User: My target is a peptide-methionine (R)-S-oxide reductase from the Parcubacteria group, and my binder is a nanobody. What site does it cover?

Target sequence: MKKDEELSPDLRRVAREGGTETPGSGKYLHEKAKGMYHCAVCGAELFSSETKFDSGTGWPSFTEPVNLEQIELRDDSSEGMQRTEIRCKNCGAHLGHVFNDLPDGKAGKRYCINSVCLDLEKKD

Starting nanobody: QLQLVESGGGLVQAGGSLRLSCTASGSTTAVGWFRQGPGKEREFVAVIDWNDGSTYYVDSVKGRFTISRDNAKNTLYLQMNSLKSEDTAVYYCAAVRGSSMDWGYWGKGTRVTVSS

Folding the sequences together gives this model.
């Protein structure tokens, strides 16, 4: 687990202060490599490349985490909106939000994640 | 609240240029452009960070489109050069609500048609 002083300013702003990376800016937005996405703060396995998809929103999106035990979902009614925040369960890092906005005929959720909070371990 | 008004759409020949404008009054962290082509889902095109001016683009428009802003006029621009038929779409100005991952504010759109 990285100490707070070891976090880049952008990672600290998002993971610890609840900020959001600029849409379109994320290092993994267009990433196609296969592998495992780890929490950039603590190294926990969070998302597989196999569930990553292009949502067209400007942030990386996943249909599901590697398992629900790795994340904490919290109600977020701030700013007059009803949203569900995603945190890394191991270290509490703010990761992003989950939405129920997949098109009709598709089941599941869109896990919308800040790239800065992820480190990709590429599979050979 | 934040209000977004687009303008500058029209018909243009392939290879041509067009400049879209969006007036954006109110508080936001990022403003950008999306587009929706015929029979397609709306897609991200370009964004400018409202605080530090950093810009980001979808790969298909890099080198051809330039997003910029005029803070004195609260105006966002999208300069579109070397237009292709696949750039035909309704272009929407959008703004992020607060510090969330929510494009909560949208303009009504302006139509761009690129003819062969």
């Amino acid at each position: 687990m990285k100490k707070d002083e070891e976090l880049s300013p952008d990672l600290r702003r998002v993971a610890r202060e609840g900020g959001t990376e600029t849409p379109g800016s994320g290092k993994y937005l267009h990433e196609k490599a296969k592998g495992m996405y780890h929490c950039a703060v603590c190294g926990a396995e969070l998302f597989s490349s196999e569930t990553k998809f292009d949502s067209g929103t400007g942030w990386p999106s996943f249909t599901e985490p590697v398992n629900l035990e790795q994340i904490e979902l919290r109600d977020d009614s701030s700013e007059g909106m009803q949203r569900t925040e995603i945190r890394c369960k191991n270290c509490g890092a703010h990761l992003g939000h989950v939405f129920n906005d997949l098109p009709d005929g598709k089941a599941g959720k869109r896990y919308c994640i800040n790239s800065v909070c992820l480190d990709l371990e590429k599979k050979d | 609240q934040l209000q977004l008004v687009e303008s500058g759409g029209g018909l243009v020949q392939a290879g041509g240029s067009l400049r879209l404008s969006c007036t954006a009054s109110g508080s936001t962290t990022a403003v950008g452009w999306f587009r929706q082509g015929p029979g397609k889902e709306r897609e991200f095109v370009a964004v400018i960070d409202w605080n530090d001016g950093s810009t980001y683009y979808v790969d298909s428009v890099k080198g051809r489109f330039t997003i910029s802003r005029d803070n004195a006029k609260n105006t966002l621009y999208l300069q579109m050069n070397s237009l292709k038929s696949e750039d035909t779409a309704v272009y929407y100005c959008a703004a992020v609500r607060g510090s969330s991952m929510d494009w909560g504010y949208w303009g009504k759109g302006t139509r761009v048609t690129v003819s062969s």

Reply: The site combines target loop residues, including T20, T22 to S25 and G56 to W59, with strand residues such as G96, C112 and I113. Numbering runs sequentially along each chain, without an antibody scheme. All structures and binding effects here are computed estimates that experiments would have to confirm.

User: The first round is M101A, in the nanobody's CDR3 loop. What happens?

Reply: Predicted affinity falls. Binder M101 nestles against target T20, W59, G96, C112, I113 and N114. Alanine probably leaves much of that pocket empty, though the variant has no reliable pose to confirm it.

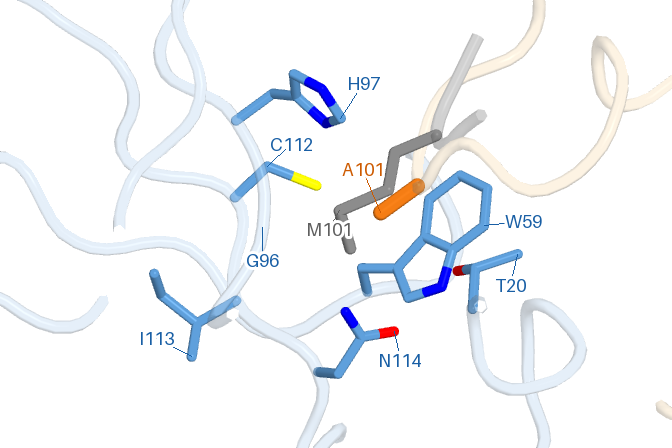
M101A near target T20, W59 and C112, with the old side chain gray, the new one orange and target residues blue. Here and below, any dashes link polar atoms that lie close in one sampled model; the text goes by what most predictions agree on, which may be fewer bonds.

User: What about W103M, in the same loop?

Reply: It ranks far lower than the start. Binder W103 lies against target P23 and W59 and hydrogen-bonds to the backbone of target T57. Methionine's placement is uncertain, but it has neither the broad ring nor the ring NH, which could explain the loss.

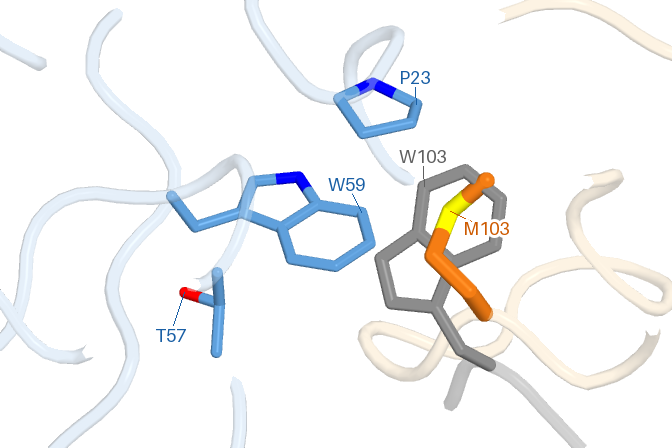
W103M beside target P23, T57 and W59.

User: How does D49Y/R97I/M101Y fare?

Reply: It scores far below the start, with no dependable pose. Originally, binder D49 hydrogen-bonds to target T22, and binder R97 rests on target M81. The swaps remove both charges and replace the pocket methionine with a ring, so the blame cannot be assigned to one.

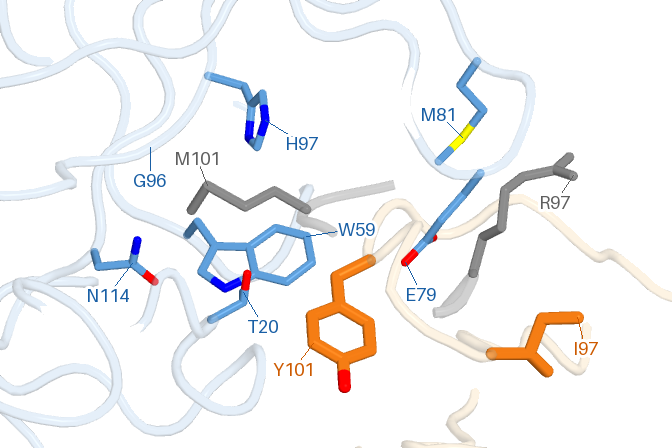
M101Y and R97I, overlaid on the earlier pose, near target W59, M81 and H97.

User: And Y56T/S100P/M101L?

Reply: Predicted affinity falls sharply. Binder Y56, in the CDR2 region, covers target T22, G24 and S25, while binder S100 only grazes the target. Threonine offers less surface, proline restricts the backbone and leucine branches where methionine does not. With the complex unresolved, any could matter.

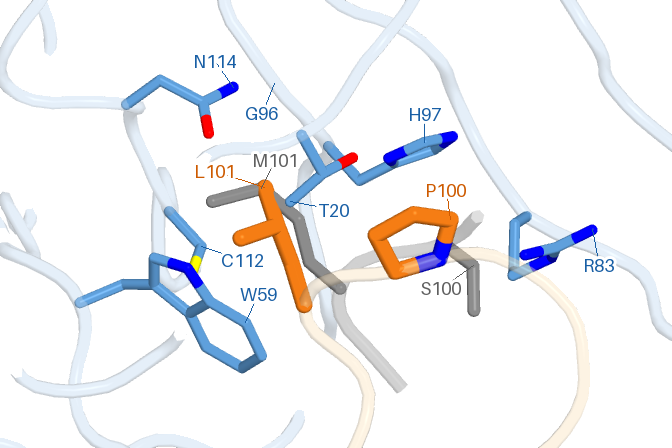
M101L and S100P near target T20, W59 and R83.

User: What does V47W/Y56Q/R97S do?

Reply: It is predicted to be very harmful. In the start, binder V47 meets target P23, with binder Y56 on the same target loop and binder R97 on target M81. Tryptophan may crowd that loop while the other swaps give up packing, but the new contacts are unknown.

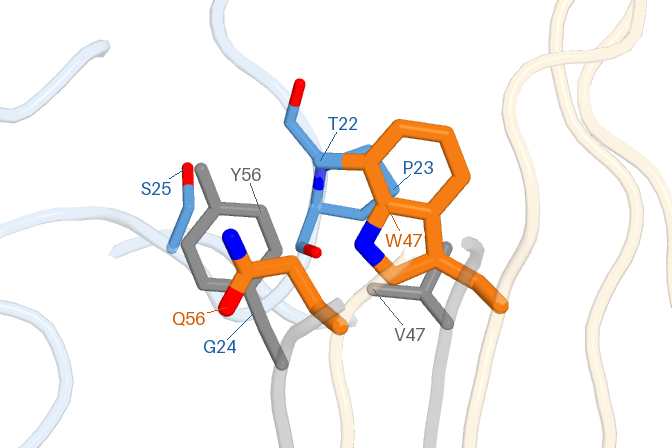
Y56Q and V47W along target T22 to S25.

User: What about M101L alone?

Reply: It ranks lower than the start and cannot be placed reliably. Leucine is hydrophobic and close to methionine in size, so the pocket by target W59 and C112 seems to prefer a flexible, unbranched chain.

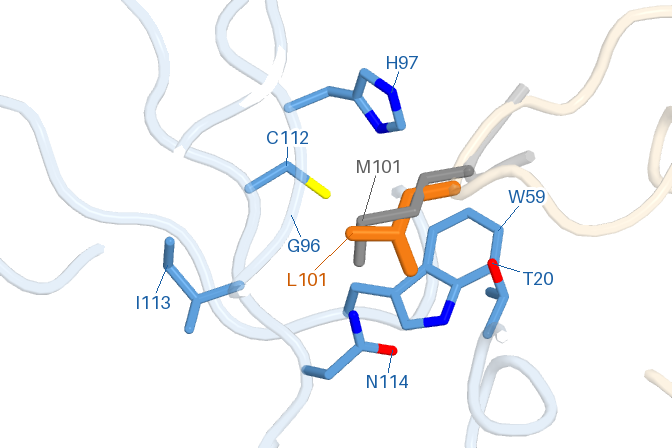
M101L among target W59, G96 and C112.

User: How does V96Y/G98R/S99Y compare?

Reply: This round scores below the start. Binder V96 contacts target P23, binder G98 skims target E79, and binder S99 has a backbone hydrogen bond with target T20. Three bulky replacements might distort CDR3, although no trustworthy pose shows how.

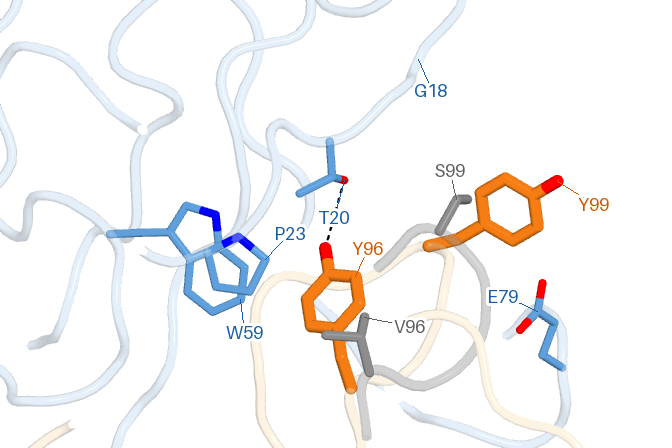
S99Y and V96Y near target T20, P23 and W59.

User: What comes of V47T/D49T/S99G?

Reply: Predicted affinity falls a long way, and the arrangement becomes uncertain. The original residues contact target P23, T22 and T20, respectively. Added polarity beside the proline, an altered hydrogen-bond partner and a looser CDR3 are all plausible costs.

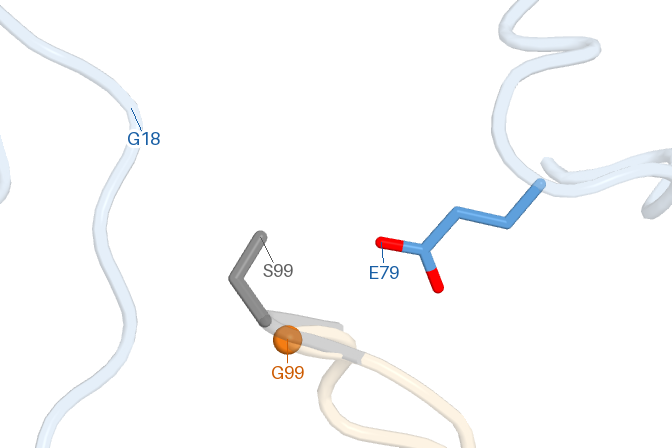
S99G with target G18 and E79.

User: And V47H/S100T/D102M?

Reply: The combination is predicted to be harmful. It changes the valine on target P23, the lightly engaged serine and the aspartate against target M81. Histidine may suit the nonpolar proline poorly, but without a credible pose the cause stays open.

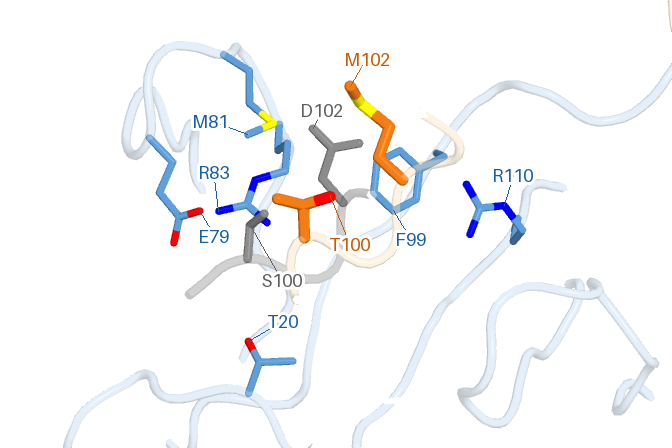
S100T and D102M near target M81, R83 and F99.

User: What does D102E do by itself?

Reply: It is predicted to be harmless, ranking about level with the start. Glutamate keeps the negative charge and still leans on target M81, so the extra length appears tolerated. The swap is not carried forward.

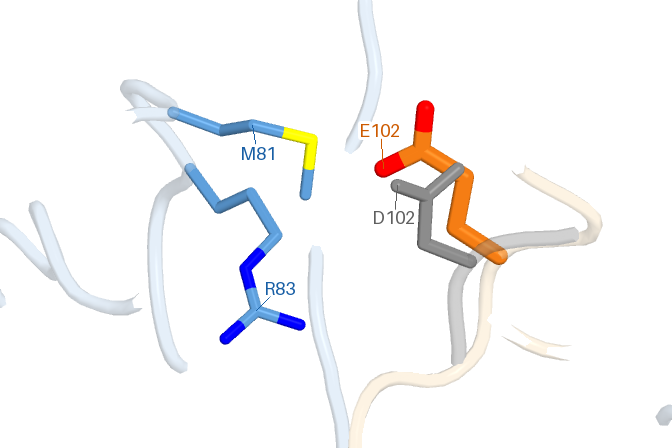
D102E beside target M81 and R83.

User: How about M101Y alone?

Reply: It scores far below the start, with no settled placement. A rigid ring with a hydroxyl probably fits badly where methionine lies between target T20, W59 and C112. Smaller, branched and aromatic replacements all rank lower here, suggesting that shape matters.

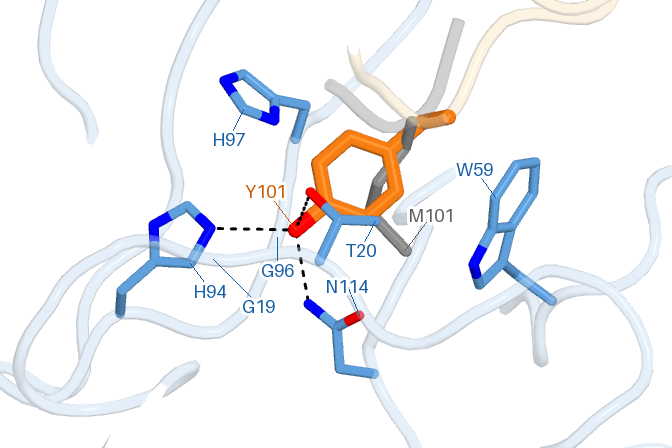
M101Y among target W59, H94 and H97.

User: What happens with A30Y/Y56L/W103V?

Reply: It ranks much lower. Binder A30, in CDR1, and W103 both touch target P23, with binder Y56 alongside. Enlarging the alanine could crowd that loop, and valine cannot supply tryptophan's side-chain hydrogen bond. The variant's geometry is too uncertain to separate these effects.

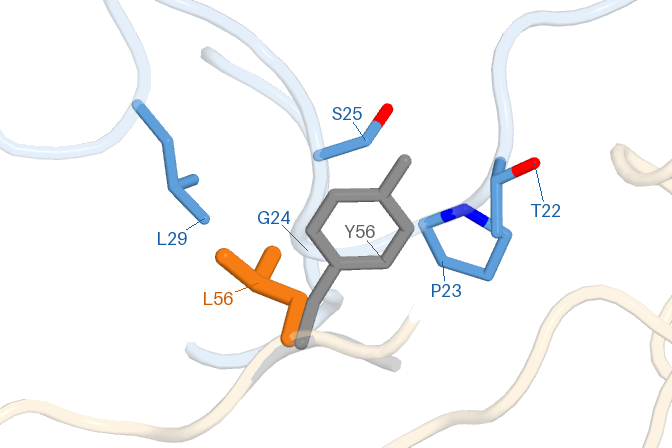
Y56L, overlaid on the earlier pose, near target T22 to S25 and L29.

User: And S100V/M101P/D102E?

Reply: Predicted affinity falls, and no clear pose emerges. D102E is tolerated alone, so suspicion rests on the other two. Proline probably cannot reach into the target W59 pocket as methionine does, though this round does not isolate it.

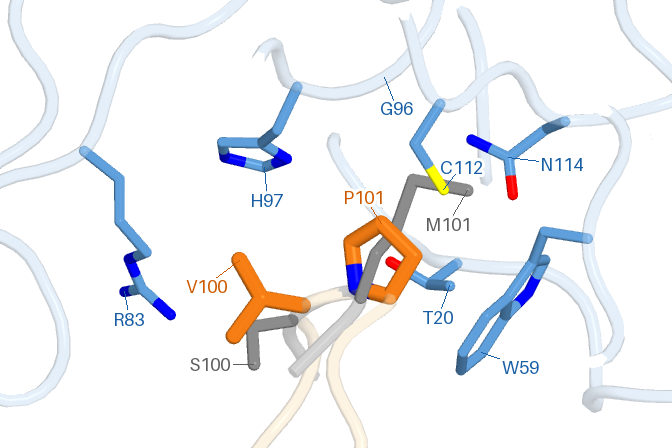
M101P and S100V near target W59, R83 and H97.

User: What does V47I do?

Reply: Predicted affinity rises, making this the best design so far. Isoleucine keeps valine's contact with target P23, and its extra carbon may fit more snugly. Nearby, binder F44 trades target G24 for L29, and binder Y56 loses target T22, so a shift in seating may also contribute.

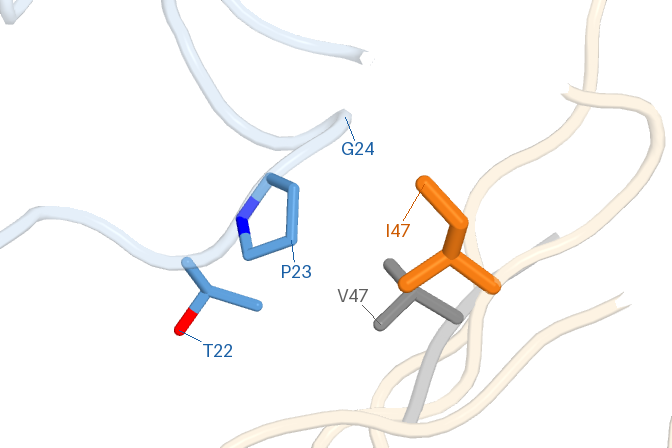
V47I beside target T22, P23 and G24.

User: Building on that design, how does I47V/M101P/W103F fare?

Reply: It scores far below the best design so far, so I47 stays. Besides undoing the previous swap at target P23, it removes the pocket methionine. Phenylalanine is aromatic but lacks the NH to bond with target T57. These are likely costs, as the new interface cannot be modelled confidently.

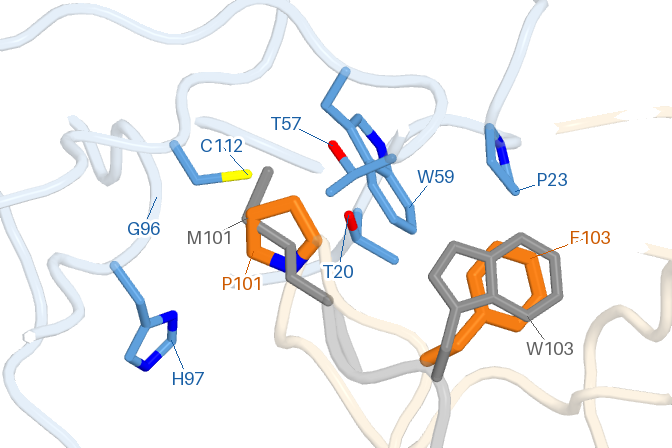
M101P and W103F near target P23, T57 and W59.

User: What about I47G/Y56G/S100D?

Reply: It ranks far higher and becomes the best design so far, with all three swaps carried forward. Where binder I47 sat on target P23 and binder Y56 on target G24 and S25, the glycines only brush that loop. Binder D100 now rests against target H97, a contact the serine lacked and one that could suit a carboxylate.

Elsewhere, binder F34 gains target T57, and binder F44 gains target P23 and G24 while leaving L29. Binder D49 loses its hydrogen bond to target T22, and binder E41 loses contact with target P103. Removing two side chains may let the framework phenylalanines settle closer, but no single swap can take the credit.

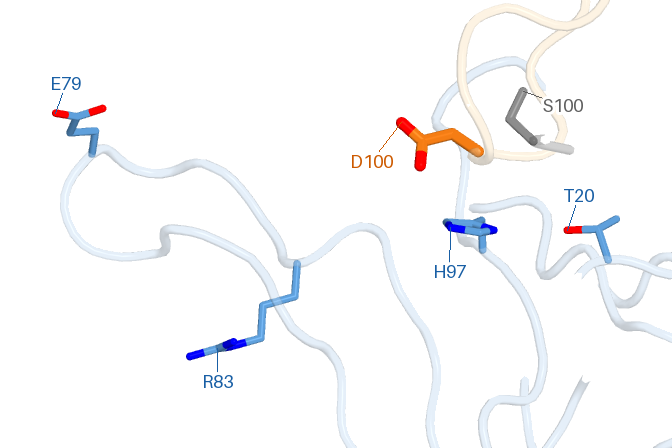
S100D with target T20, E79, R83 and H97.

User: From there, what does D49S/S54L/G56D do?

Reply: It is predicted to be strongly harmful and is not kept. Binder S54 contacts target T22, while binder D49 and G56 sit at the fringe of the same target loop. Leucine and aspartate may add bulk or charge where room is scarce, though the variant's placement is doubtful.

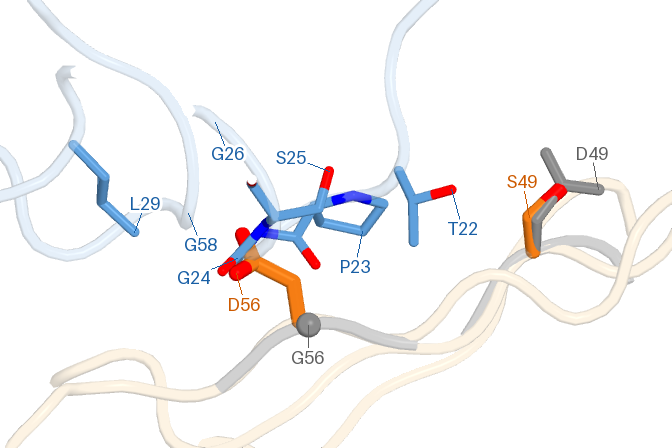
G56D and D49S, overlaid on the earlier pose, near target T22 to G26.

User: Which design ranks highest overall?

Reply: The one carrying V47G/Y56G/S100D relative to the start. It scores far above the starting nanobody and has a confidently predicted interface.

Final sequence: QLQLVESGGGLVQAGGSLRLSCTASGSTTAVGWFRQGPGKEREFVAGIDWNDGSTGYVDSVKGRFTISRDNAKNTLYLQMNSLKSEDTAVYYCAAVRGSDMDWGYWGKGTRVTVSS

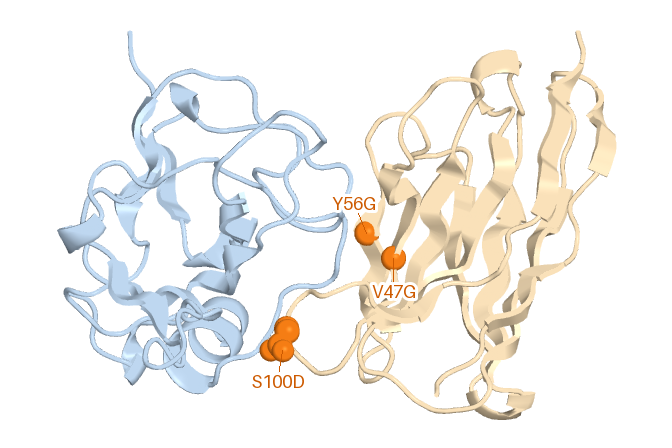
The final complex, with the target pale blue, the binder pale orange and side chains that differ from the start as orange spheres.

User: What does this target want from a binder?

Reply: The predictions favor a flexible, unbranched methionine at binder 101, against target T20, W59, G96 and C112. They also favor tryptophan at binder 103, spanning target P23 and W59 and bonding to the T57 backbone. Single swaps support both choices. Around them, binder D100 meets target H97 and binder D102 meets target F99, with glutamate tolerated at 102 in the starting design.

On the target's loops, binder F34 covers T57, while binder F44 covers P23, G24, T57 and G58 and forms a backbone hydrogen bond with target G56. Binder A30 and S54 touch target P23 and T22, respectively. Binder Y57 bonds to target G24 through the backbone, and binder V58 and D59 engage target H30.

Glycines at binder 47 and 56 are favored as a set with D100. Smaller is not always better, since isoleucine ranks higher than valine at 47 in the starting design. The predictions argue against replacing binder M101 or W103 and, less certainly because those swaps come in groups, against adding large side chains facing target T22 to S25.